An arginine on a β-strand is the most distinctive residue of this site, offering a binder both a charged side chain and hydrogen bonds. The target is a fibronectin type-III domain of the human collagen alpha-1(VII) chain, and the binder is an antibody Fv. All structures and binding effects here are computed, not measured in a laboratory.

Target sequence: ALGTLHVVQRGEHSLRLRWEPVPRAQGFLLHWQPEGGQEQSRVLGPELSSYHLDGLEPATQYRVRLSVLGPAGEGPSAEVTARTESPRV

Starting design: VH: EVQLVQSGAEVKKPGSSVKVSCKASGGTFSDYYISWVRQAPGQGLEWMGVISPGDGDTNYAQKFQGRVTITADESTSTAYMELSSLRSEDTAVYYCARSGSWYGALDYWGQGTLVTVSS VL: NFMLTQPHSVSESPGKTVTISCTRSSGSIGVVAVQWYQQRPGSAPTTVIYEDDKRPSGVPDRFSGSIDSSSNSASLTISGLKTEDEADYYCQSYDVKAVTGVFGGGTKLTVL

Co-folded model of the target and the binder:
């Protein structure tokens, strides 16, 4: 089962994610969606328990969801909301 | 060295079934995923299905659902693909191939098994 | 379910560069890793690119892969083209929801 999804670091264009290892996962499906924008997703390897999500817009709130993948496709998920940092001058 | 060795060529009549074997050597059989891919003469590759030998879970392309059965025998490190209700359009080379993960690349391939369906 | 569309054939001279496209019909190309396979006449396919842009051991660095989100496509690029590169090339990915593999239609590369 998937535990809590954490945002452990925020950058101007990135969020670093962490979760408890899932020993029998066959992969993960990561979704992220900026407030008012389109959802994107990416399949991650089953061995991962952290991920550097980059290519994000600055100063933007993202809804991030991670699902465990198995033989029947997408299974249990966890979700977190976080905002990327503002640009610096 | 992972190797996949398949059974020999077969000639079948329409309406019958064929069962192709794929014996794996090297590595641990239960750690791999075995996919079956076919190629009709002069045509492209067509994905048929996959098995996780360790737990027996399978998934099949919709086109073959109901006609294909993929199985595995851990004690002999052998996967099998059975295709029923054969038609002339099923004439093809059938490959088994291995991946290290459910959504991974097919990194080792068997030599292929020609199945000819003719009356 | 989605399709991966490749050109039927491409040709180029030795020493030149060729790019083979692979366009995904629905859903984002970036969702699941794209693989590329080379198949020489009479042989089983072999992997030349996995995980979008990585090369297996033994594959020359003149083979490269890329993803273009704006065109929803993947590309295989072969530079310094050699006659031994003449082969059929297939892109491949997975349908996450159906949990099934999908091959492109294949591209015949001719080196003239």
């Amino acid at each position: 089962a998937l535990g809590t999804l954490h945002v452990v670091q925020r950058g101007e264009h990135s969020l670093r994610l962490r979760w408890e290892p899932v020993p029998r996962a066959q992969g993960f499906l990561l979704h992220w969606q900026p407030e008012g924008g389109q959802e994107q997703s990416r399949v991650l390897g089953p061995e991962l328990s952290s991920y550097h999500l980059d290519g994000l817009e600055p100063a933007t709130q993202y809804r991030v969801r991670l699902s465990v993948l198995g033989p029947a496709g997408e299974g249990p998920s966890a979700e977190v909301t976080a905002r990327t940092e503002s640009p610096r001058v | 060295e992972v190797q996949l060795v398949q059974s020999g060529a077969e000639v079948k009549k329409p309406g019958s079934s064929v069962k192709v074997s794929c014996k794996a050597s090297g590595g641990t059989f239960s750690d791999y995923y075995i996919s079956w891919v076919r190629q009709a003469p002069g045509q492209g590759l067509e994905w048929m299905g996959v098995i996780s030998p360790g737990d027996g879970d399978t998934n099949y392309a919709q086109k073959f659902q109901g006609r294909v059965t993929i199985t595995a025998d851990e004690s002999t490190s052998t996967a099998y693909m059975e295709l029923s209700s054969l038609r002339s359009e099923d004439t093809a080379v059938y490959y088994c191939a291995r991946s290290g993960s459910w959504y991974g690349a097919l990194d080792y391939w068997g030599q292929g098994t020609l199945v000819t369906v003719s009356s | 379910n989605f399709m991966l569309t490749q050109p039927h054939s491409v040709s180029e001279s030795p020493g030149k560069t060729v790019t083979i496209s692979c366009t995904r019909s629905s859903g984002s190309i970036g969702v699941v890793a794209v693989q590329w396979y080379q198949q020489r006449p009479g042989s089983a396919p072999t992997t030349v690119i996995y995980e979008d842009d990585k090369r297996p051991s033994g594959v020359p660095d003149r083979f490269s892969g890329s993803i273009d989100s704006s065109s929803n496509s993947a590309s295989l690029t072969i530079s310094g083209l050699k006659t031994e590169d003449e082969a059929d090339y297939y892109c491949q990915s997975y349908d996450v929801k159906a949990v099934t593999g999908v091959f492109g239609g294949g591209t015949k590369l001719t080196v003239l």

HC and LC mark the binder's heavy and light chains, each numbered sequentially. Initially, LC D52 forms a salt bridge with that arginine, target R42, and the backbone of LC V31 pairs with that of target V43. The HC loops contact target Q26, L69 and P71.

## Mutant 1

What do LC G30H and LC V96T do to binding?

Prediction: It declines. LC G30 has a backbone hydrogen bond to target R42, while LC V96 only grazes the target. The mutant has no reliable pose, leaving the cause unclear.

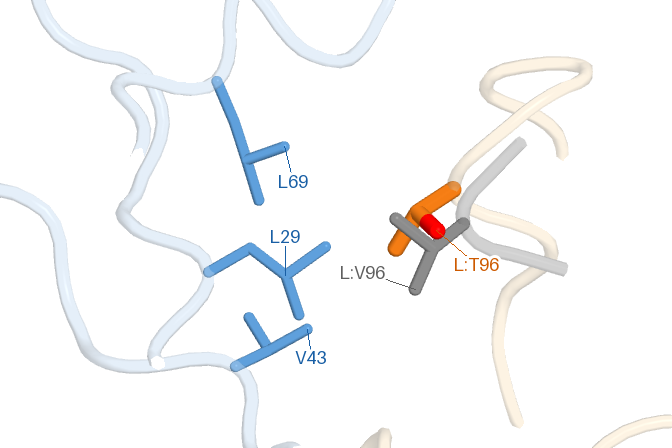
LC V96T near target L29, V43 and L69, with the old side chain gray, the new one orange and target residues blue. The close-ups each come from a single predicted structure, whose polar contacts are dashed; the text counts only contacts that most of the models share.

## Mutant 2

Do HC D57E and LC V31T compromise recognition?

Prediction: No, recognition improves, and this becomes the working design. HC 57 still rests against target P71. LC T31 keeps the backbone pairing and adds packing and a hydrogen bond with target S41. Its hydroxyl may help, but neither swap is tested alone.

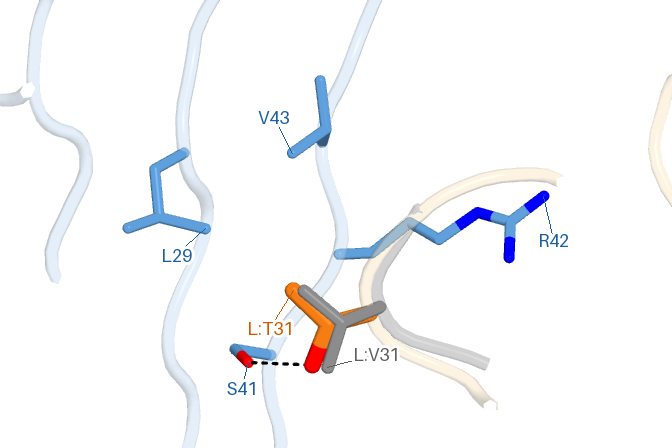
LC V31T beside target S41, R42 and V43.

## Mutant 3

Is the mutant with HC N59F and HC Y103F a poorer binder than the working design?

Prediction: Yes, far poorer. HC N59 brushes target P71, and HC Y103 lies against target V43 and L69. Both swaps remove polar groups, but no dependable pose shows which matters.

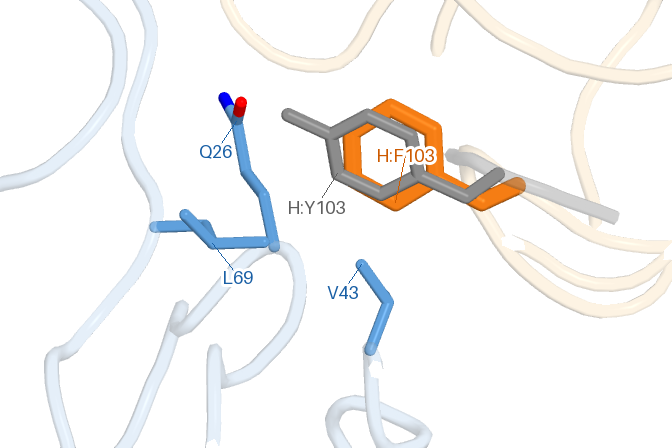
HC Y103F near target Q26, V43 and L69.

## Mutant 4

How does binding respond to HC S101G and LC V99I?

Prediction: With a large decline. HC S101 contacts target P46, while LC V99 skims target P71, A72 and G73. Glycine may loosen the HC loop, though the mutant cannot be placed confidently.

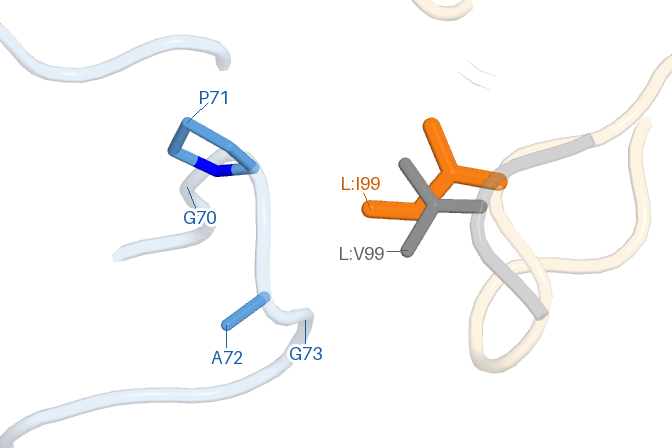
LC V99I near target P71, A72 and G73.

## Mutant 5

Do LC G30A and LC A33L compromise recognition?

Prediction: Yes, severely. Both positions border target R42, where larger side chains could cause crowding. Without a trustworthy pose, that remains an inference.

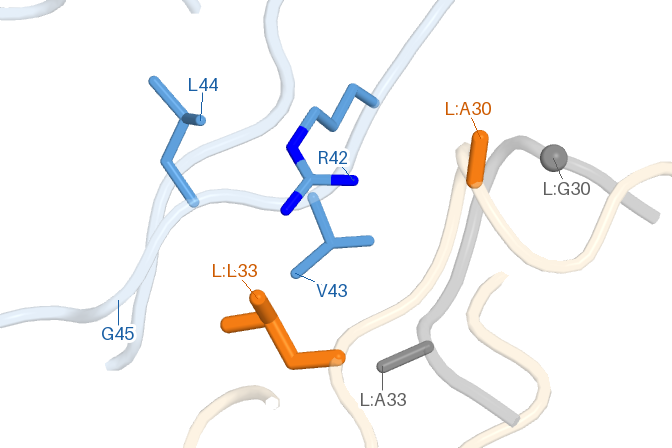
LC A33L and LC G30A beside target R42 through G45.

## Mutant 6

Is the HC W102R mutant a poorer binder than the working design?

Prediction: No, it is far better, and the swap is kept. Arginine retains packing against target Q26 but loses tryptophan's hydrogen bond to it. Meanwhile, HC Y33 gains packing and HC S52 a hydrogen bond with that glutamine. Removing the rigid ring plausibly lets these neighbors approach.

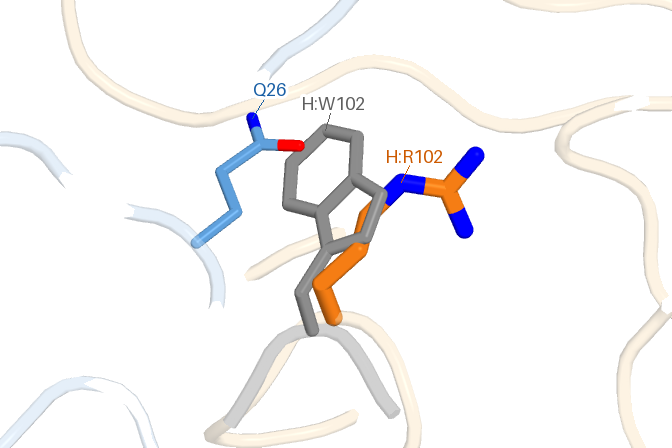
HC W102R beside target Q26.

## Mutant 7

What is the binding consequence of HC S52F and HC N59M?

Prediction: A large decline. HC 52 loses its hydrogen bond to target Q26, and HC 59 its bond to the backbone of target P71. Packing also disappears between HC Y33 and target Q26, and between LC V96 and target L69. The hydrophobic replacements seem unable to make up for these losses.

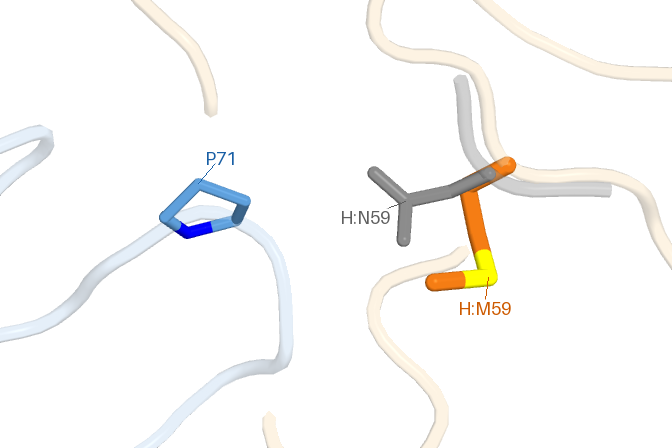
HC N59M near target P71.

## Mutant 8

Do HC S52T and HC R102S compromise recognition?

Prediction: Yes, greatly. HC T52 loses serine's hydrogen bond and scarcely reaches target Q26, while HC S102 keeps its packing there and gains a bond. This exchange does not readily explain so large a drop.

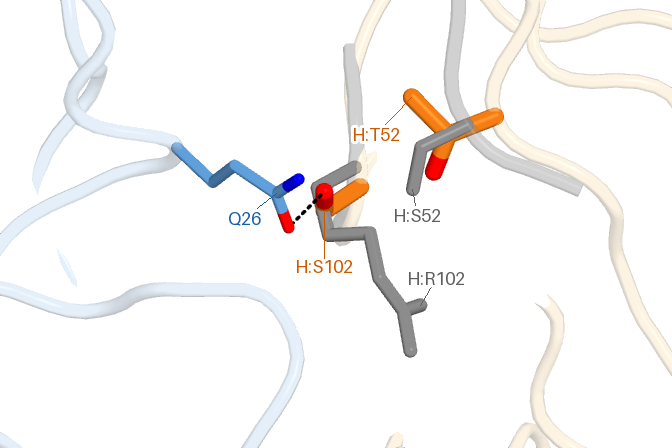
HC R102S and HC S52T around target Q26.

## Mutant 9

Do LC T31Y and LC A33K make a poorer binder?

Prediction: Yes, much poorer. LC T31 bonds to target S41 and V43, and LC A33 lies just beside target R42. No reliable pose emerges; tyrosine's bulk or repulsion between lysine and arginine could be responsible.

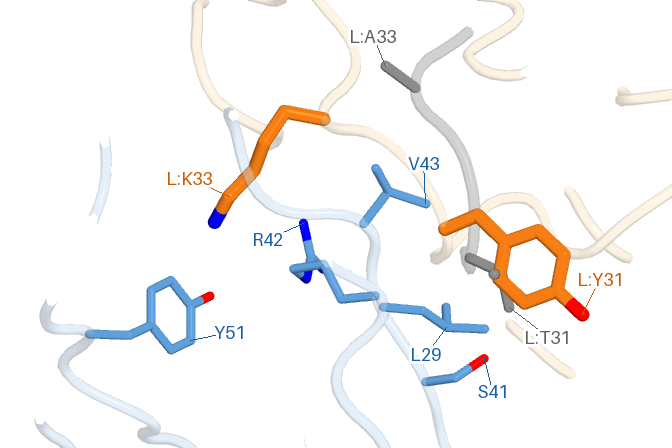
LC T31Y and LC A33K near target S41, R42 and V43.

## Mutant 10

What happens to binding with LC V32D and LC D52E?

Prediction: It falls sharply. LC V32 lightly touches target R42 and V43, and LC D52 supplies the salt bridge. Aspartate may be costly to bury, and the longer glutamate may misalign the bridge, but the mutant's pose is uncertain.

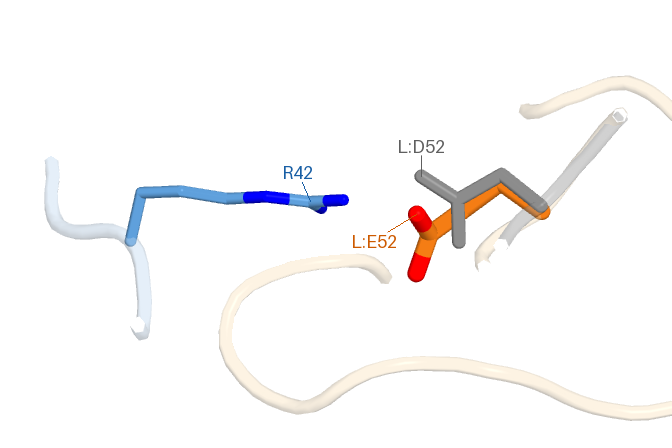
LC D52E beside target R42, overlaid on the working design's pose.

## Mutant 11

Do LC G30Q and LC T31S compromise recognition?

Prediction: Yes, badly. The backbone bonds to target R42 and V43 survive, and LC V32 gains packing against target V43. LC S31 loses the hydrogen bond to target S41, but these modest changes leave the size of the decline unexplained.

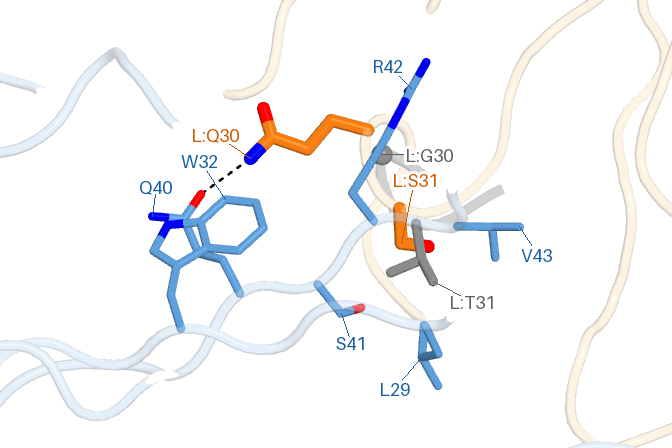
LC T31S and LC G30Q along target Q40 through V43.

## Mutant 12

Is the mutant with LC T31V and LC V99L a poorer binder than the working design?

Prediction: No, it is better, and both swaps carry forward. Restored LC V31 trades contacts with target S41 for packing against target R42, keeping its backbone pairing, while LC L99 reaches target Q26.

The pose shifts. HC Y33 and HC S52 lose their contacts with target Q26, as does HC E57 with target P71. Instead, HC Y33 hydrogen-bonds to target E47, and HC R102 meets target P46 and makes a backbone hydrogen bond to target E47. The gain may reflect this whole rearrangement.

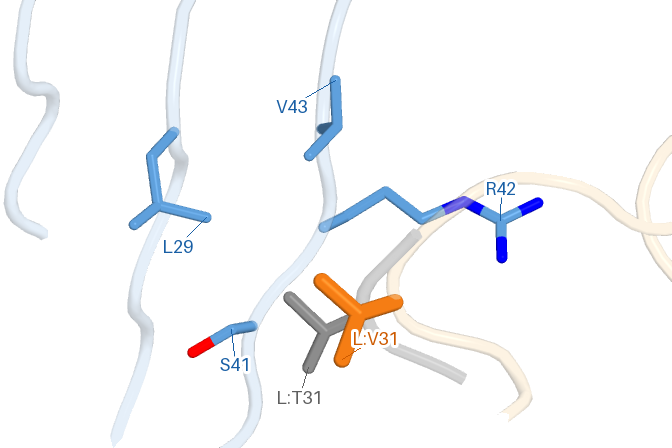
LC T31V beside target S41, R42 and V43.

## Mutant 13

How do HC R102W and LC G30Q affect binding?

Prediction: It drops steeply. The swaps alter residues that hold target P46, E47 and R42, and no convincing pose remains. Tryptophan's earlier disadvantage makes it a suspect, though glutamine may contribute.

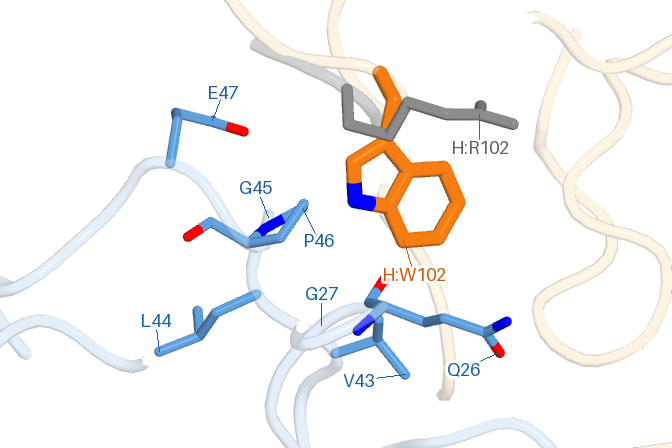
HC R102W near target P46 and E47, overlaid on the working design's pose.

## Mutant 14

Do HC S101M and HC Y103I compromise recognition?

Prediction: Yes, severely. HC S101 only grazes target E47, whereas HC Y103 covers target V43 through P46 and hydrogen-bonds to the backbone of target Q26. Isoleucine lacks both ring and hydroxyl, a likely cost, although there is no dependable pose to inspect.

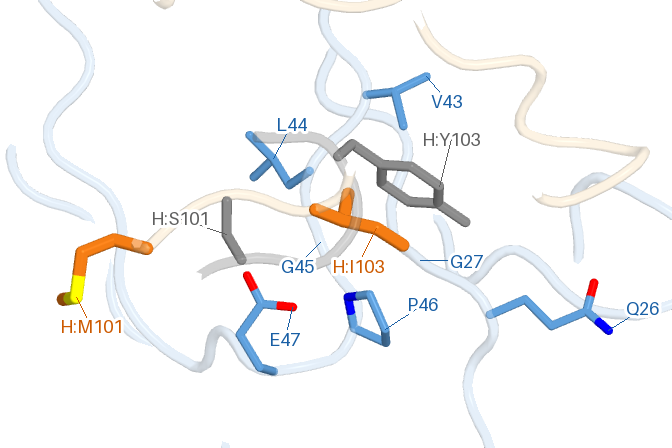
HC Y103I and HC S101M near target Q26 and V43 through E47, overlaid on the working design's pose.

## Mutant 15

Does HC Y103W make a poorer binder?

Prediction: Yes, far poorer. Tryptophan keeps the bond to target Q26 and contact with target V43, but exchanges target L44, G45 and P46 for L69. The binder shifts, regaining HC contacts with target P71 and Q26 while losing both hydrogen bonds to target E47. The larger ring apparently fits the working pose less well.

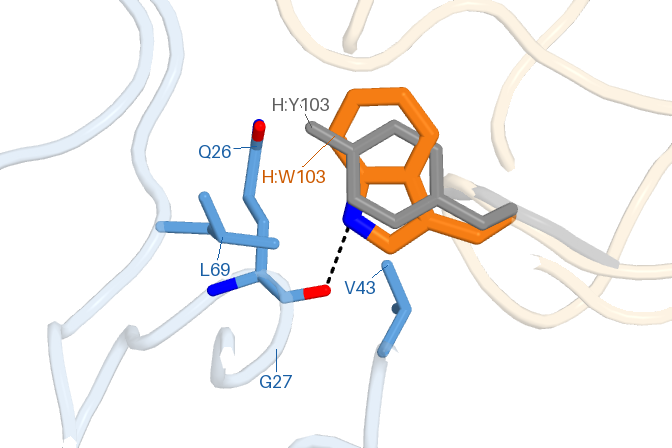
HC Y103W near target Q26, V43 and L69, with the old binder overlaid on the new pose.

## Mutant 16

What do HC Y33M and LC V31Y do to binding?

Prediction: It declines greatly. Methionine gives up the hydrogen bond and packing with target E47. LC Y31 keeps the backbone pairing but leans on target L29 and V43 instead of R42. Either change could account for the loss.

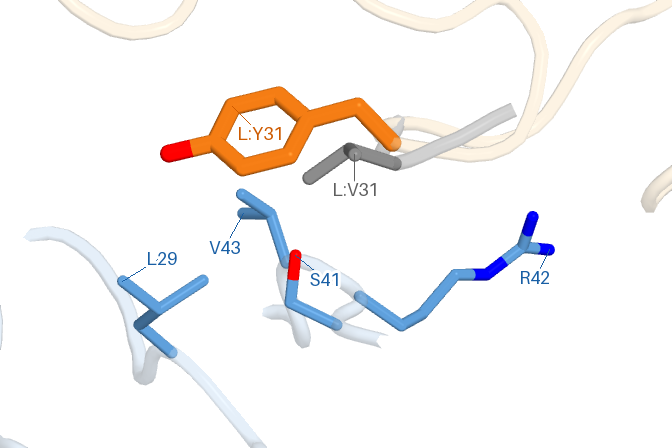
LC V31Y near target L29, R42 and V43.

## Mutant 17

Do LC V31F and LC A33E compromise recognition?

Prediction: Yes, by a wide margin. Phenylalanine also moves its packing from target R42 to L29 and V43. LC E33 hardly touches target R42 and forms no salt bridge, so its charge may bring a cost without a reward.

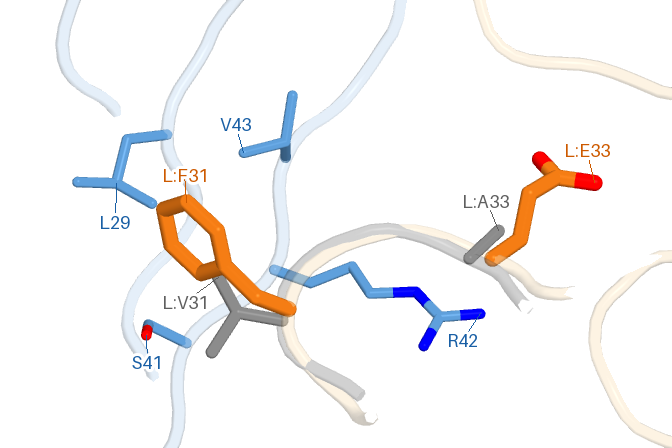
LC V31F and LC A33E near target L29, R42 and V43.

## The resulting design

The best design overall is mutant 12, predicted to bind far better than the start. It carries HC D57E, HC W102R and LC V99L, with LC 31 back at valine.

Final design: VH: EVQLVQSGAEVKKPGSSVKVSCKASGGTFSDYYISWVRQAPGQGLEWMGVISPGDGETNYAQKFQGRVTITADESTSTAYMELSSLRSEDTAVYYCARSGSRYGALDYWGQGTLVTVSS VL: NFMLTQPHSVSESPGKTVTISCTRSSGSIGVVAVQWYQQRPGSAPTTVIYEDDKRPSGVPDRFSGSIDSSSNSASLTISGLKTEDEADYYCQSYDVKALTGVFGGGTKLTVL

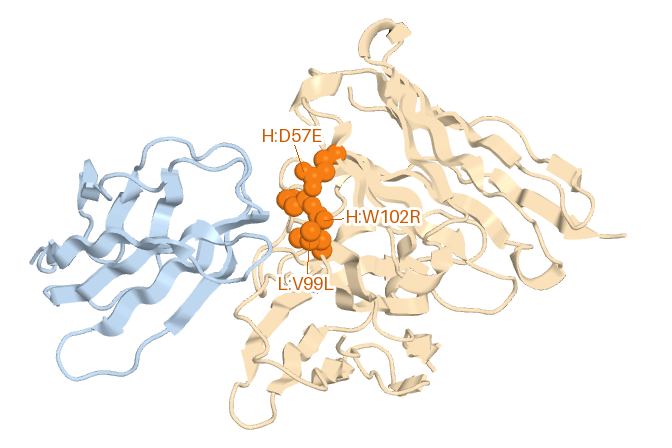
The final complex, with the target pale blue, the binder pale orange and side chains that differ from the start as orange spheres.

## What this target wants

Along target R42 and V43, the predictions favor a compact LC loop: glycine at LC 30, a small β-branched residue at LC 31 with its backbone paired to the strand, valine at LC 32 and alanine at LC 33. Aspartate at LC 52 supplies the salt bridge, while hydrophobic LC V96 and LC L99 meet target V43 and Q26, respectively.

On the HC, they favor tyrosine at 103 across target V43 through P46, with arginine at 102 and tyrosine at 33 engaging target E47.

The clearest thing to avoid is tryptophan at HC 102 or 103, since single swaps isolate both comparisons. Aromatics at LC 31, larger residues at LC 30 or 33, and hydrophobic replacements at HC 52 and 59 also accompany weaker predicted binding, but that evidence comes only from paired swaps.